# Tuning a minibinder against a Paenibacillus HRDC domain-containing protein

The target is an HRDC domain-containing protein from Paenibacillus.

Target sequence: TGGSSGRRDRSRVRDLSPSAVNETVFEQLRLIRRELAGREHVPSYIIFNDATLREMSVVCPQTEAEMLRVKGVGEVKYRKYGKPFLEFFQNEM

Starting binder: SILEELRRMLIRATKDIIRIAEKLRRTGRLDEEKMDRKMGALAEVMNQYAEEAGEGAEEAEEIVEAIQHLHPRDPEFIRKLRELLRLLRAQ

Co-folded model of the target and the binder:
């Protein structure tokens, strides 16, 4: 369908390819990170950098063990920041 | 080559981040959005570089990982980035 001409696309999730679904998840993870970074008063990369969030969006971890296998998610960062991200996948994915 | 291009990209990204951190030291002001973008770009290019370079990238990867835990105000942040530059330029 040719719904939007001349403007930036607002995703329709049901029509998205697998890579576009991953991008939608990635953007949701960035929102979670933004909230955490604000509360912690640190730059967002201290929480998780974009490369790590992209890997999460591909892996879609459902358990702590799966989260810890994501590149860039170590025990220290998981203990500090990981739970809201895991809960997102467990509740929304 | 692709490896040489990725190395040049890493050098530029590292220098950009150093400049942002140096500005923070001089002025007390941090452009947080710009820093976040540059730190993400560095990590992404490092992942690609490590895939191409293999074992030769381990030291550089460790530095990029370490700075993900450091605030730009931490003196170790710039020191590690300067070490990264030395490693990349020695290739």

All structures here are computed models, and the binding outcomes are predictions drawn from them, not measurements.

## N47E

The first candidate swaps the binder's N47, in helix 2, for glutamate, and computed binding drops sharply. The asparagine rests against target K71. A negative charge beside that lysine looks attractive, but the candidate has no reliably modelled pose, so contacts cannot explain the loss. The starting design remains the incumbent.

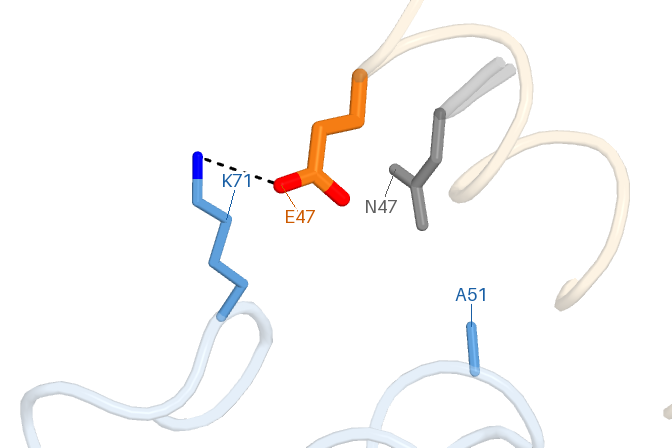
N47E near target A51 and K71, with the old side chain gray, the new one orange and target residues blue. Throughout, dashed lines are the polar contacts of just the one model drawn; the discussion ignores those that don't recur across predictions.

## D36E + Q68F + F77Y

Together, D36E + Q68F + F77Y are predicted to weaken binding severely. In the incumbent, binder D36 hydrogen-bonds to target S44, binder Q68 hydrogen-bonds to target N49 and K77, and binder F77 grazes target Y45. The candidate cannot be placed with confidence, and this result alone does not single out a culprit.

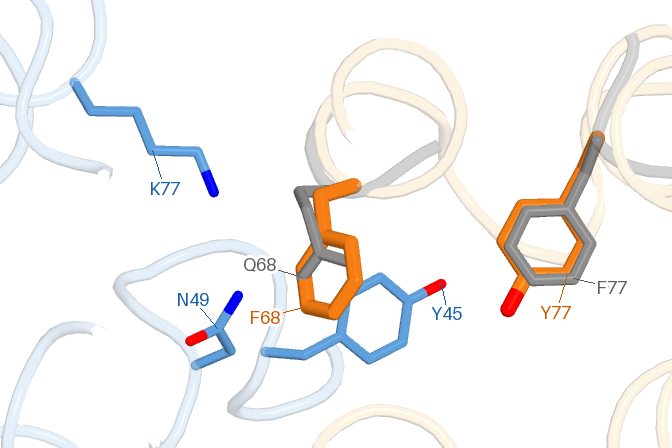
Q68F and F77Y laid onto the incumbent's pose, with target Y45, N49 and K77.

## D36N + E58R + L70K

Computed binding holds about level with D36N + E58R + L70K, so the incumbent stays. The binder's new N36 gives up the hydrogen bonds to target S44, but still touches it and bonds to the backbone of target Y45. Binder position 58 has no lasting contact either way. Binder K70 keeps the leucine's backbone hydrogen bond to target Y45, an interaction that needs no particular side chain.

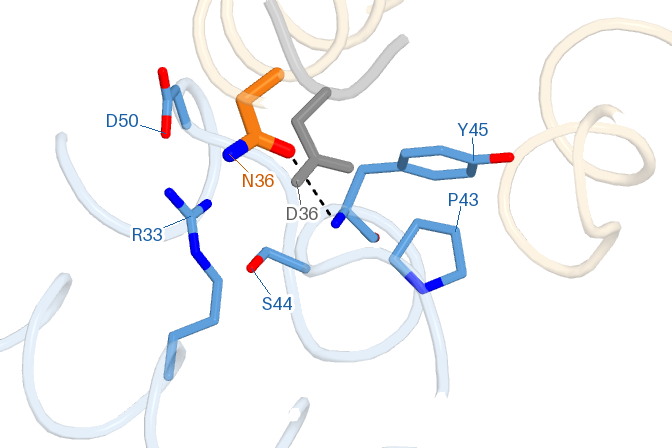
D36N among target R33, S44, Y45 and D50.

## Q68E

Q68E, in the binder's helix 3, sends computed binding down. Glutamate keeps both the hydrogen bond to target N49 and the backbone hydrogen bond to target K77, so the contacts offer no explanation. One possibility is that a charged group pays more than a neutral amide to shed water here.

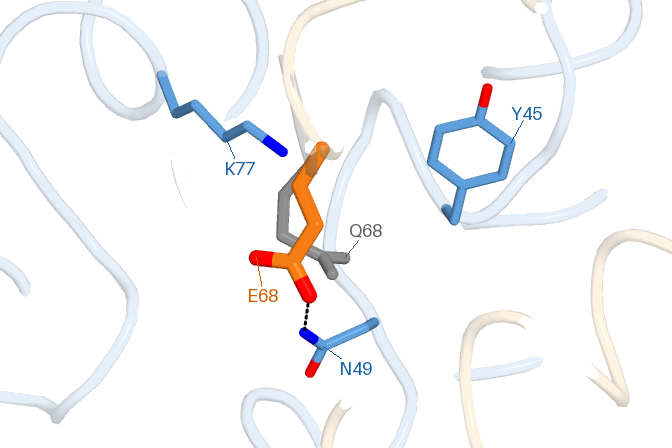
Q68E with target Y45, N49 and K77.

## Q68F

On its own, Q68F is predicted to weaken binding greatly. A phenyl ring cannot reproduce glutamine's hydrogen bond to target N49, and no dependable pose emerges. This change could be enough to account for the earlier loss with D36E + Q68F + F77Y, though that does not clear the other two.

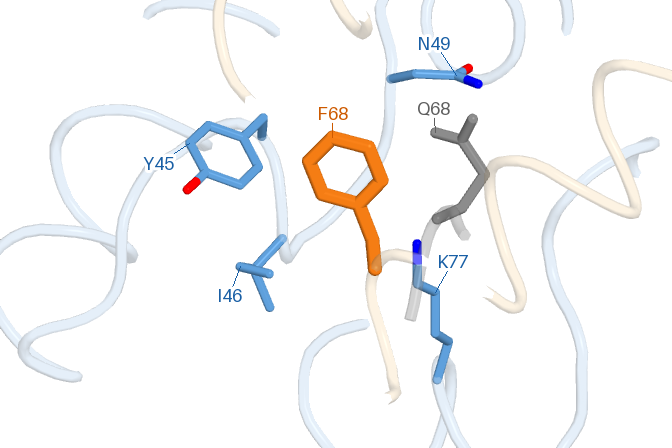
Q68F with target Y45, I46, N49 and K77.

## D36Q

With D36Q in helix 2, computed binding goes down. The glutamine leaves target S44 and hydrogen-bonds to target R33 and D50 instead. The shorter asparagine stayed with target S44 and Y45 in a candidate that held level, which suggests that contact with this stretch is worth more than the new bonds.

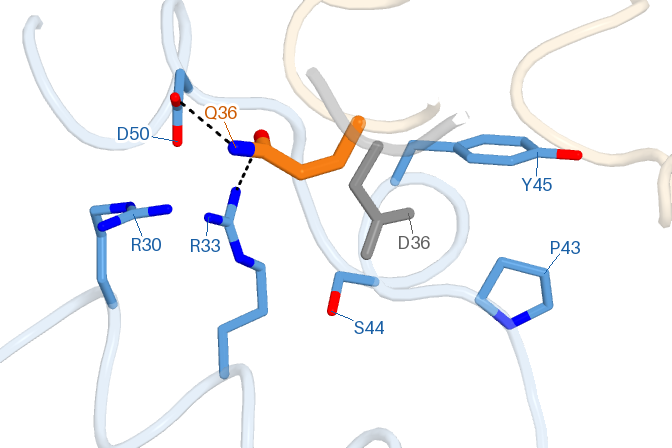
D36Q among target R33, S44, Y45 and D50.

## M39E

Replacing the binder's M39 with glutamate lowers computed binding steeply. Methionine lies against target Y45, offering a flexible, nonpolar surface of the kind aromatic rings favor. A carboxylate is probably a poor substitute, although the candidate yields no trustworthy pose to inspect.

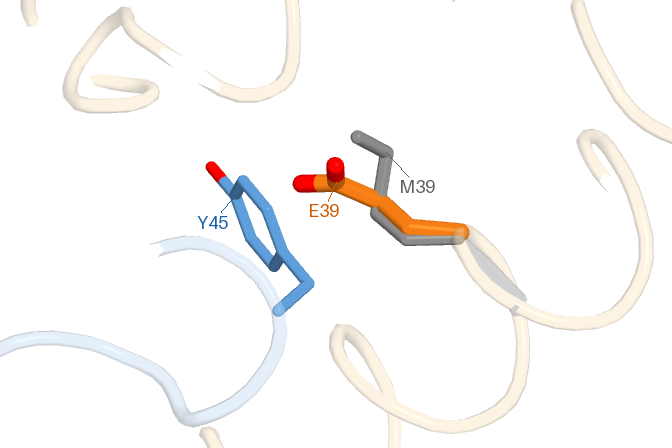
M39E laid onto the incumbent's pose beside target Y45.

## E61F

E61F, in helix 3, is predicted to weaken binding. The glutamate forms a salt bridge with target K71, whereas phenylalanine finds no stable partner. Binder E44 picks up a contact with target A51, apparently too little to repay the lost charge pair.

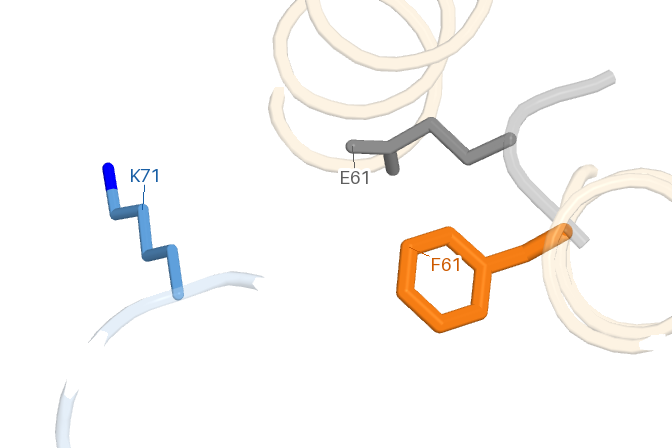
E61F and target K71.

## E32D

Shortening the binder's E32 to aspartate raises computed binding dramatically. The glutamate, in helix 2, has no consistent contact, but aspartate hydrogen-bonds to both the side chain and the backbone of target S44. The charge is unchanged, so geometry is the likely reason: one less methylene seems to put the carboxylate where the serine can meet it.

Binder D36 adjusts too, losing its bond to the target's S44 backbone and forming a salt bridge with target R33, close to the like charge of target D50. This candidate becomes the incumbent.

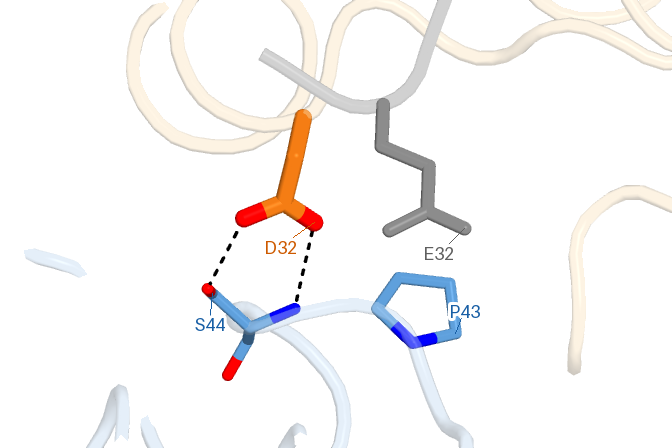
E32D beside target P43 and S44.

## M39F

Computed binding falls when M39F is added to the new incumbent. Phenylalanine still sits against target Y45, and binder E44 even gains a contact with target A51 and a salt bridge to target R54. The contacts leave the decline unexplained, but a rigid ring may fit the tyrosine less well than a pliable methionine.

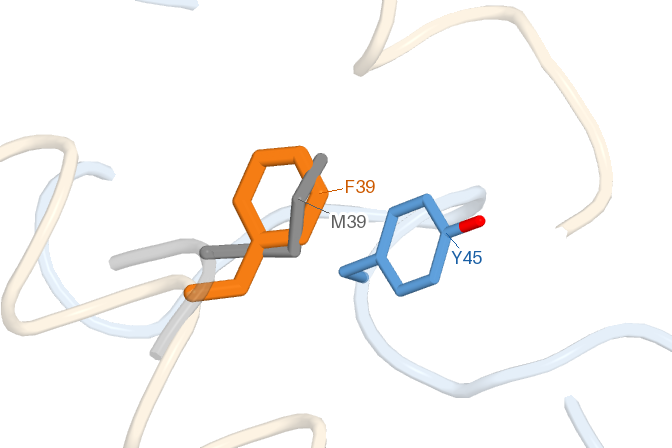
M39F beside target Y45.

## D36S

D36S is predicted to strengthen binding. In the incumbent, binder D36 touches target S44 and pairs with target R33, but also sits near the negative target D50. Serine trades all this for a hydrogen bond to the backbone of target Y45, while binder D32 settles against target S44.

With D32 now holding the target's serine, a small neutral residue at binder position 36 plausibly relieves repulsion while staying attached to the same stretch. The incumbent now carries E32D + D36S.

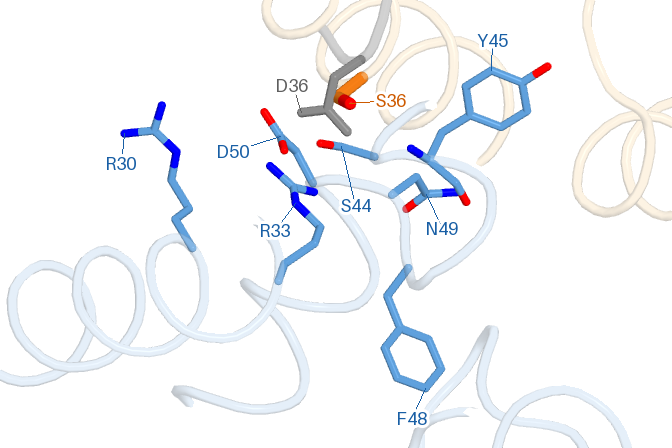
D36S among target R33, S44, Y45 and D50.

## M9I

M9I, in helix 1, leaves computed binding essentially unchanged. Neither side chain keeps up a contact with the target. A hydrogen bond appears between the backbones of binder S36 and target D50, but it brings no clear benefit and the change is not kept.

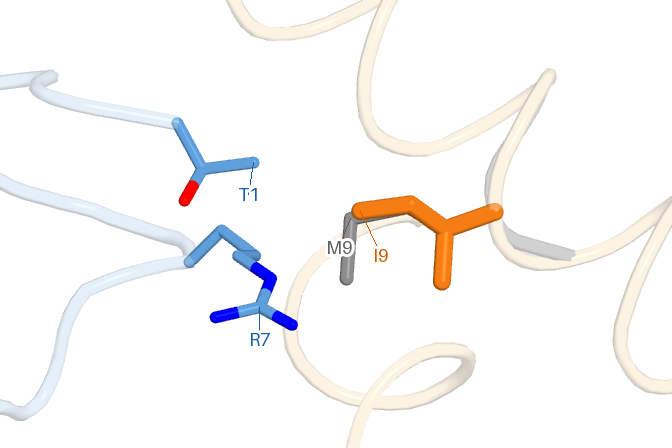
M9I with target T1 and R7, the old binder laid onto the new pose.

## M39Q + A43I + E44K

Under M39Q + A43I + E44K, all in helix 2, computed binding plunges. In the incumbent, binder M39 leans on target Y45, while binder A43 and E44 only brush target N49 and A51, respectively. The candidate adds polarity, adds bulk and reverses a charge all at once, and its pose is too uncertain to show which matters most.

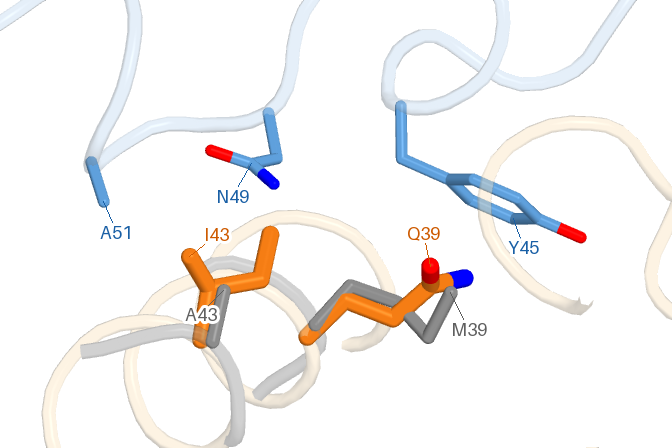
M39Q and A43I laid onto the incumbent's pose, with target Y45, N49 and A51.

## A43V

A43V alone is predicted to weaken binding drastically. Valine, like alanine, only just reaches target N49. The losses show up in helix 3, where binder Q68 gives up its backbone hydrogen bond to target K77 and binder H69 stops touching that lysine. The branched side chain may leave too little room for the neighboring helix to seat as before.

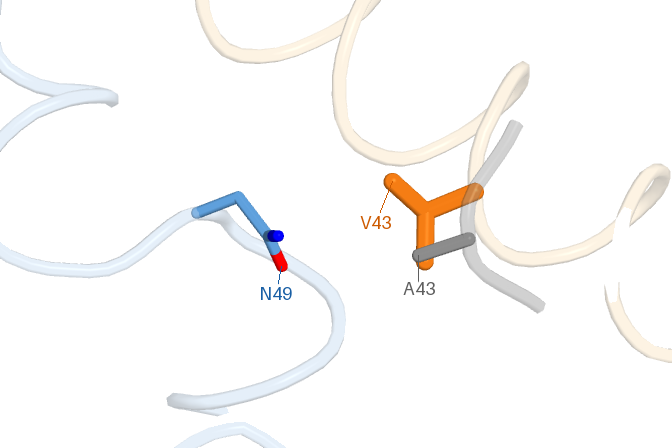
A43V beside target N49.

## G40R

Putting arginine in place of the binder's G40 drives computed binding far down. The glycine, in helix 2, skims target N49, D50 and A51. Arginine instead hydrogen-bonds to the backbone of target H41, and the binder adopts a different pose. The likely reading is that the original arrangement has no space for so large a side chain.

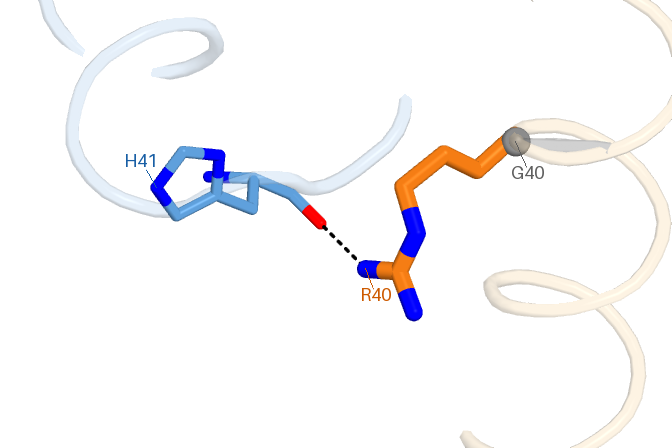
G40R with target H41, the old binder laid onto the new pose.

## R37E + H69F + L70I

Computed binding goes up with R37E + H69F + L70I. Where binder H69 contacts target K77, phenylalanine covers both K77 and the target's V76. Binder I70 preserves the backbone hydrogen bond to target Y45, and binder position 37 still only grazes target D50. Elsewhere, binder S36 gains a backbone hydrogen bond to target D50, and binder N47 comes to rest on target K71.

Broader nonpolar packing by F69 is an appealing explanation, but no candidate separates it from its companions. All three changes join the incumbent.

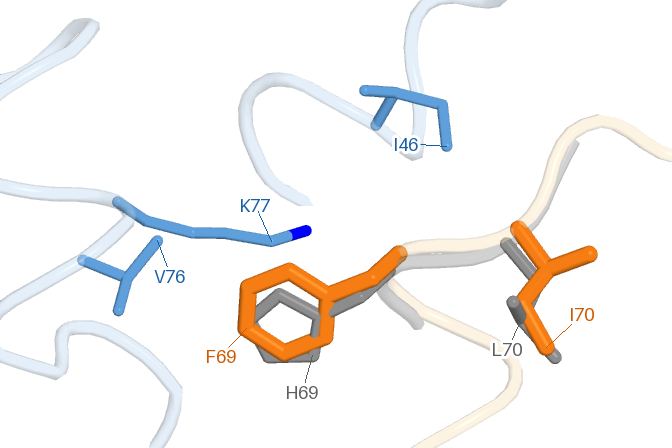
H69F and L70I with target I46, V76 and K77.

## D32A

Trimming the binder's D32 to alanine is predicted to weaken binding heavily. The carboxylate that hydrogen-bonds to target S44 is gone, and the complex no longer has a well-defined pose. Alongside E32D, this suggests that the position needs both a hydrogen-bond acceptor and a suitable reach. The aspartate stays.

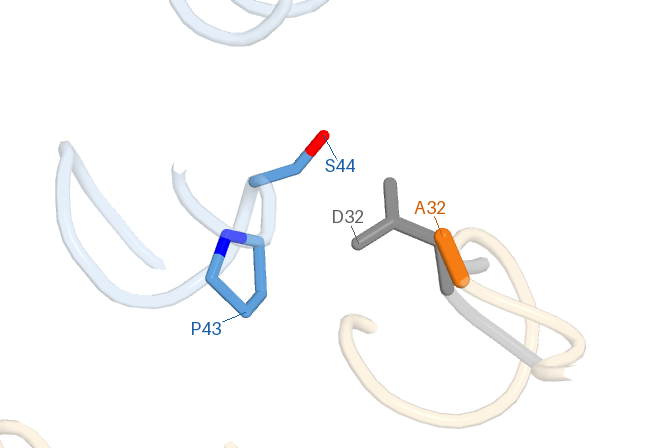
D32A beside target P43 and S44.

## E32D + D36S + R37E + H69F + L70I

The best design overall carries E32D + D36S + R37E + H69F + L70I. Its computed binding is far above the starting design's, and its interface is modelled with confidence.

Final binder: SILEELRRMLIRATKDIIRIAEKLRRTGRLDDEKMSEKMGALAEVMNQYAEEAGEGAEEAEEIVEAIQFIHPRDPEFIRKLRELLRLLRAQ

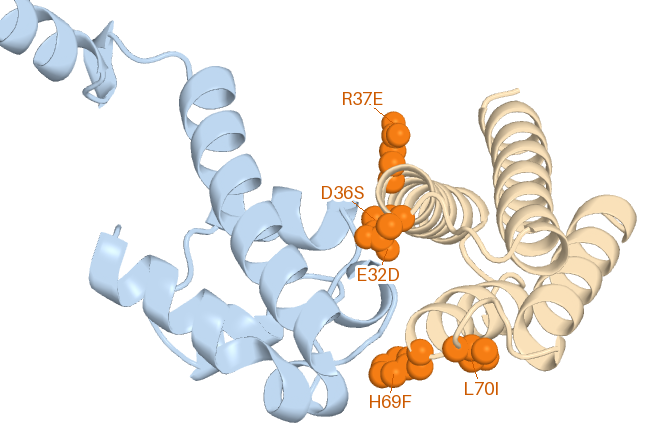
The final complex, with the target pale blue, the binder pale orange and the side chains that differ from the start as orange spheres.

## What this target wants

The predictions favor a binder built around the target's P43, S44 and Y45. Short polar side chains suit the hydrogen bonds here: aspartate at binder position 32 for target S44 and, with that in place, serine at 36 for the backbone of target Y45. Packing completes the patch, with binder M35, M39, P72 and F77 against target Y45, and binder L30, H71 and P72 against target P43. At binder position 39, methionine does better than either phenylalanine or glutamate.

On helix 3, the predictions prefer a neutral glutamine at binder position 68, bonded to target N49 and K77. Phenylalanine at 69 fits against target V76 and K77, though its benefit is seen only alongside other changes. Binder N47 and E61, which meet target K71 in the starting design, both outperform their tested replacements.

The models argue against extra bulk at binder G40 and A43, where a faint contact may mean little free space. They also disfavor glutamate at binder positions 39, 47 and 68, and phenylalanine in place of the polar residues at 61 and 68.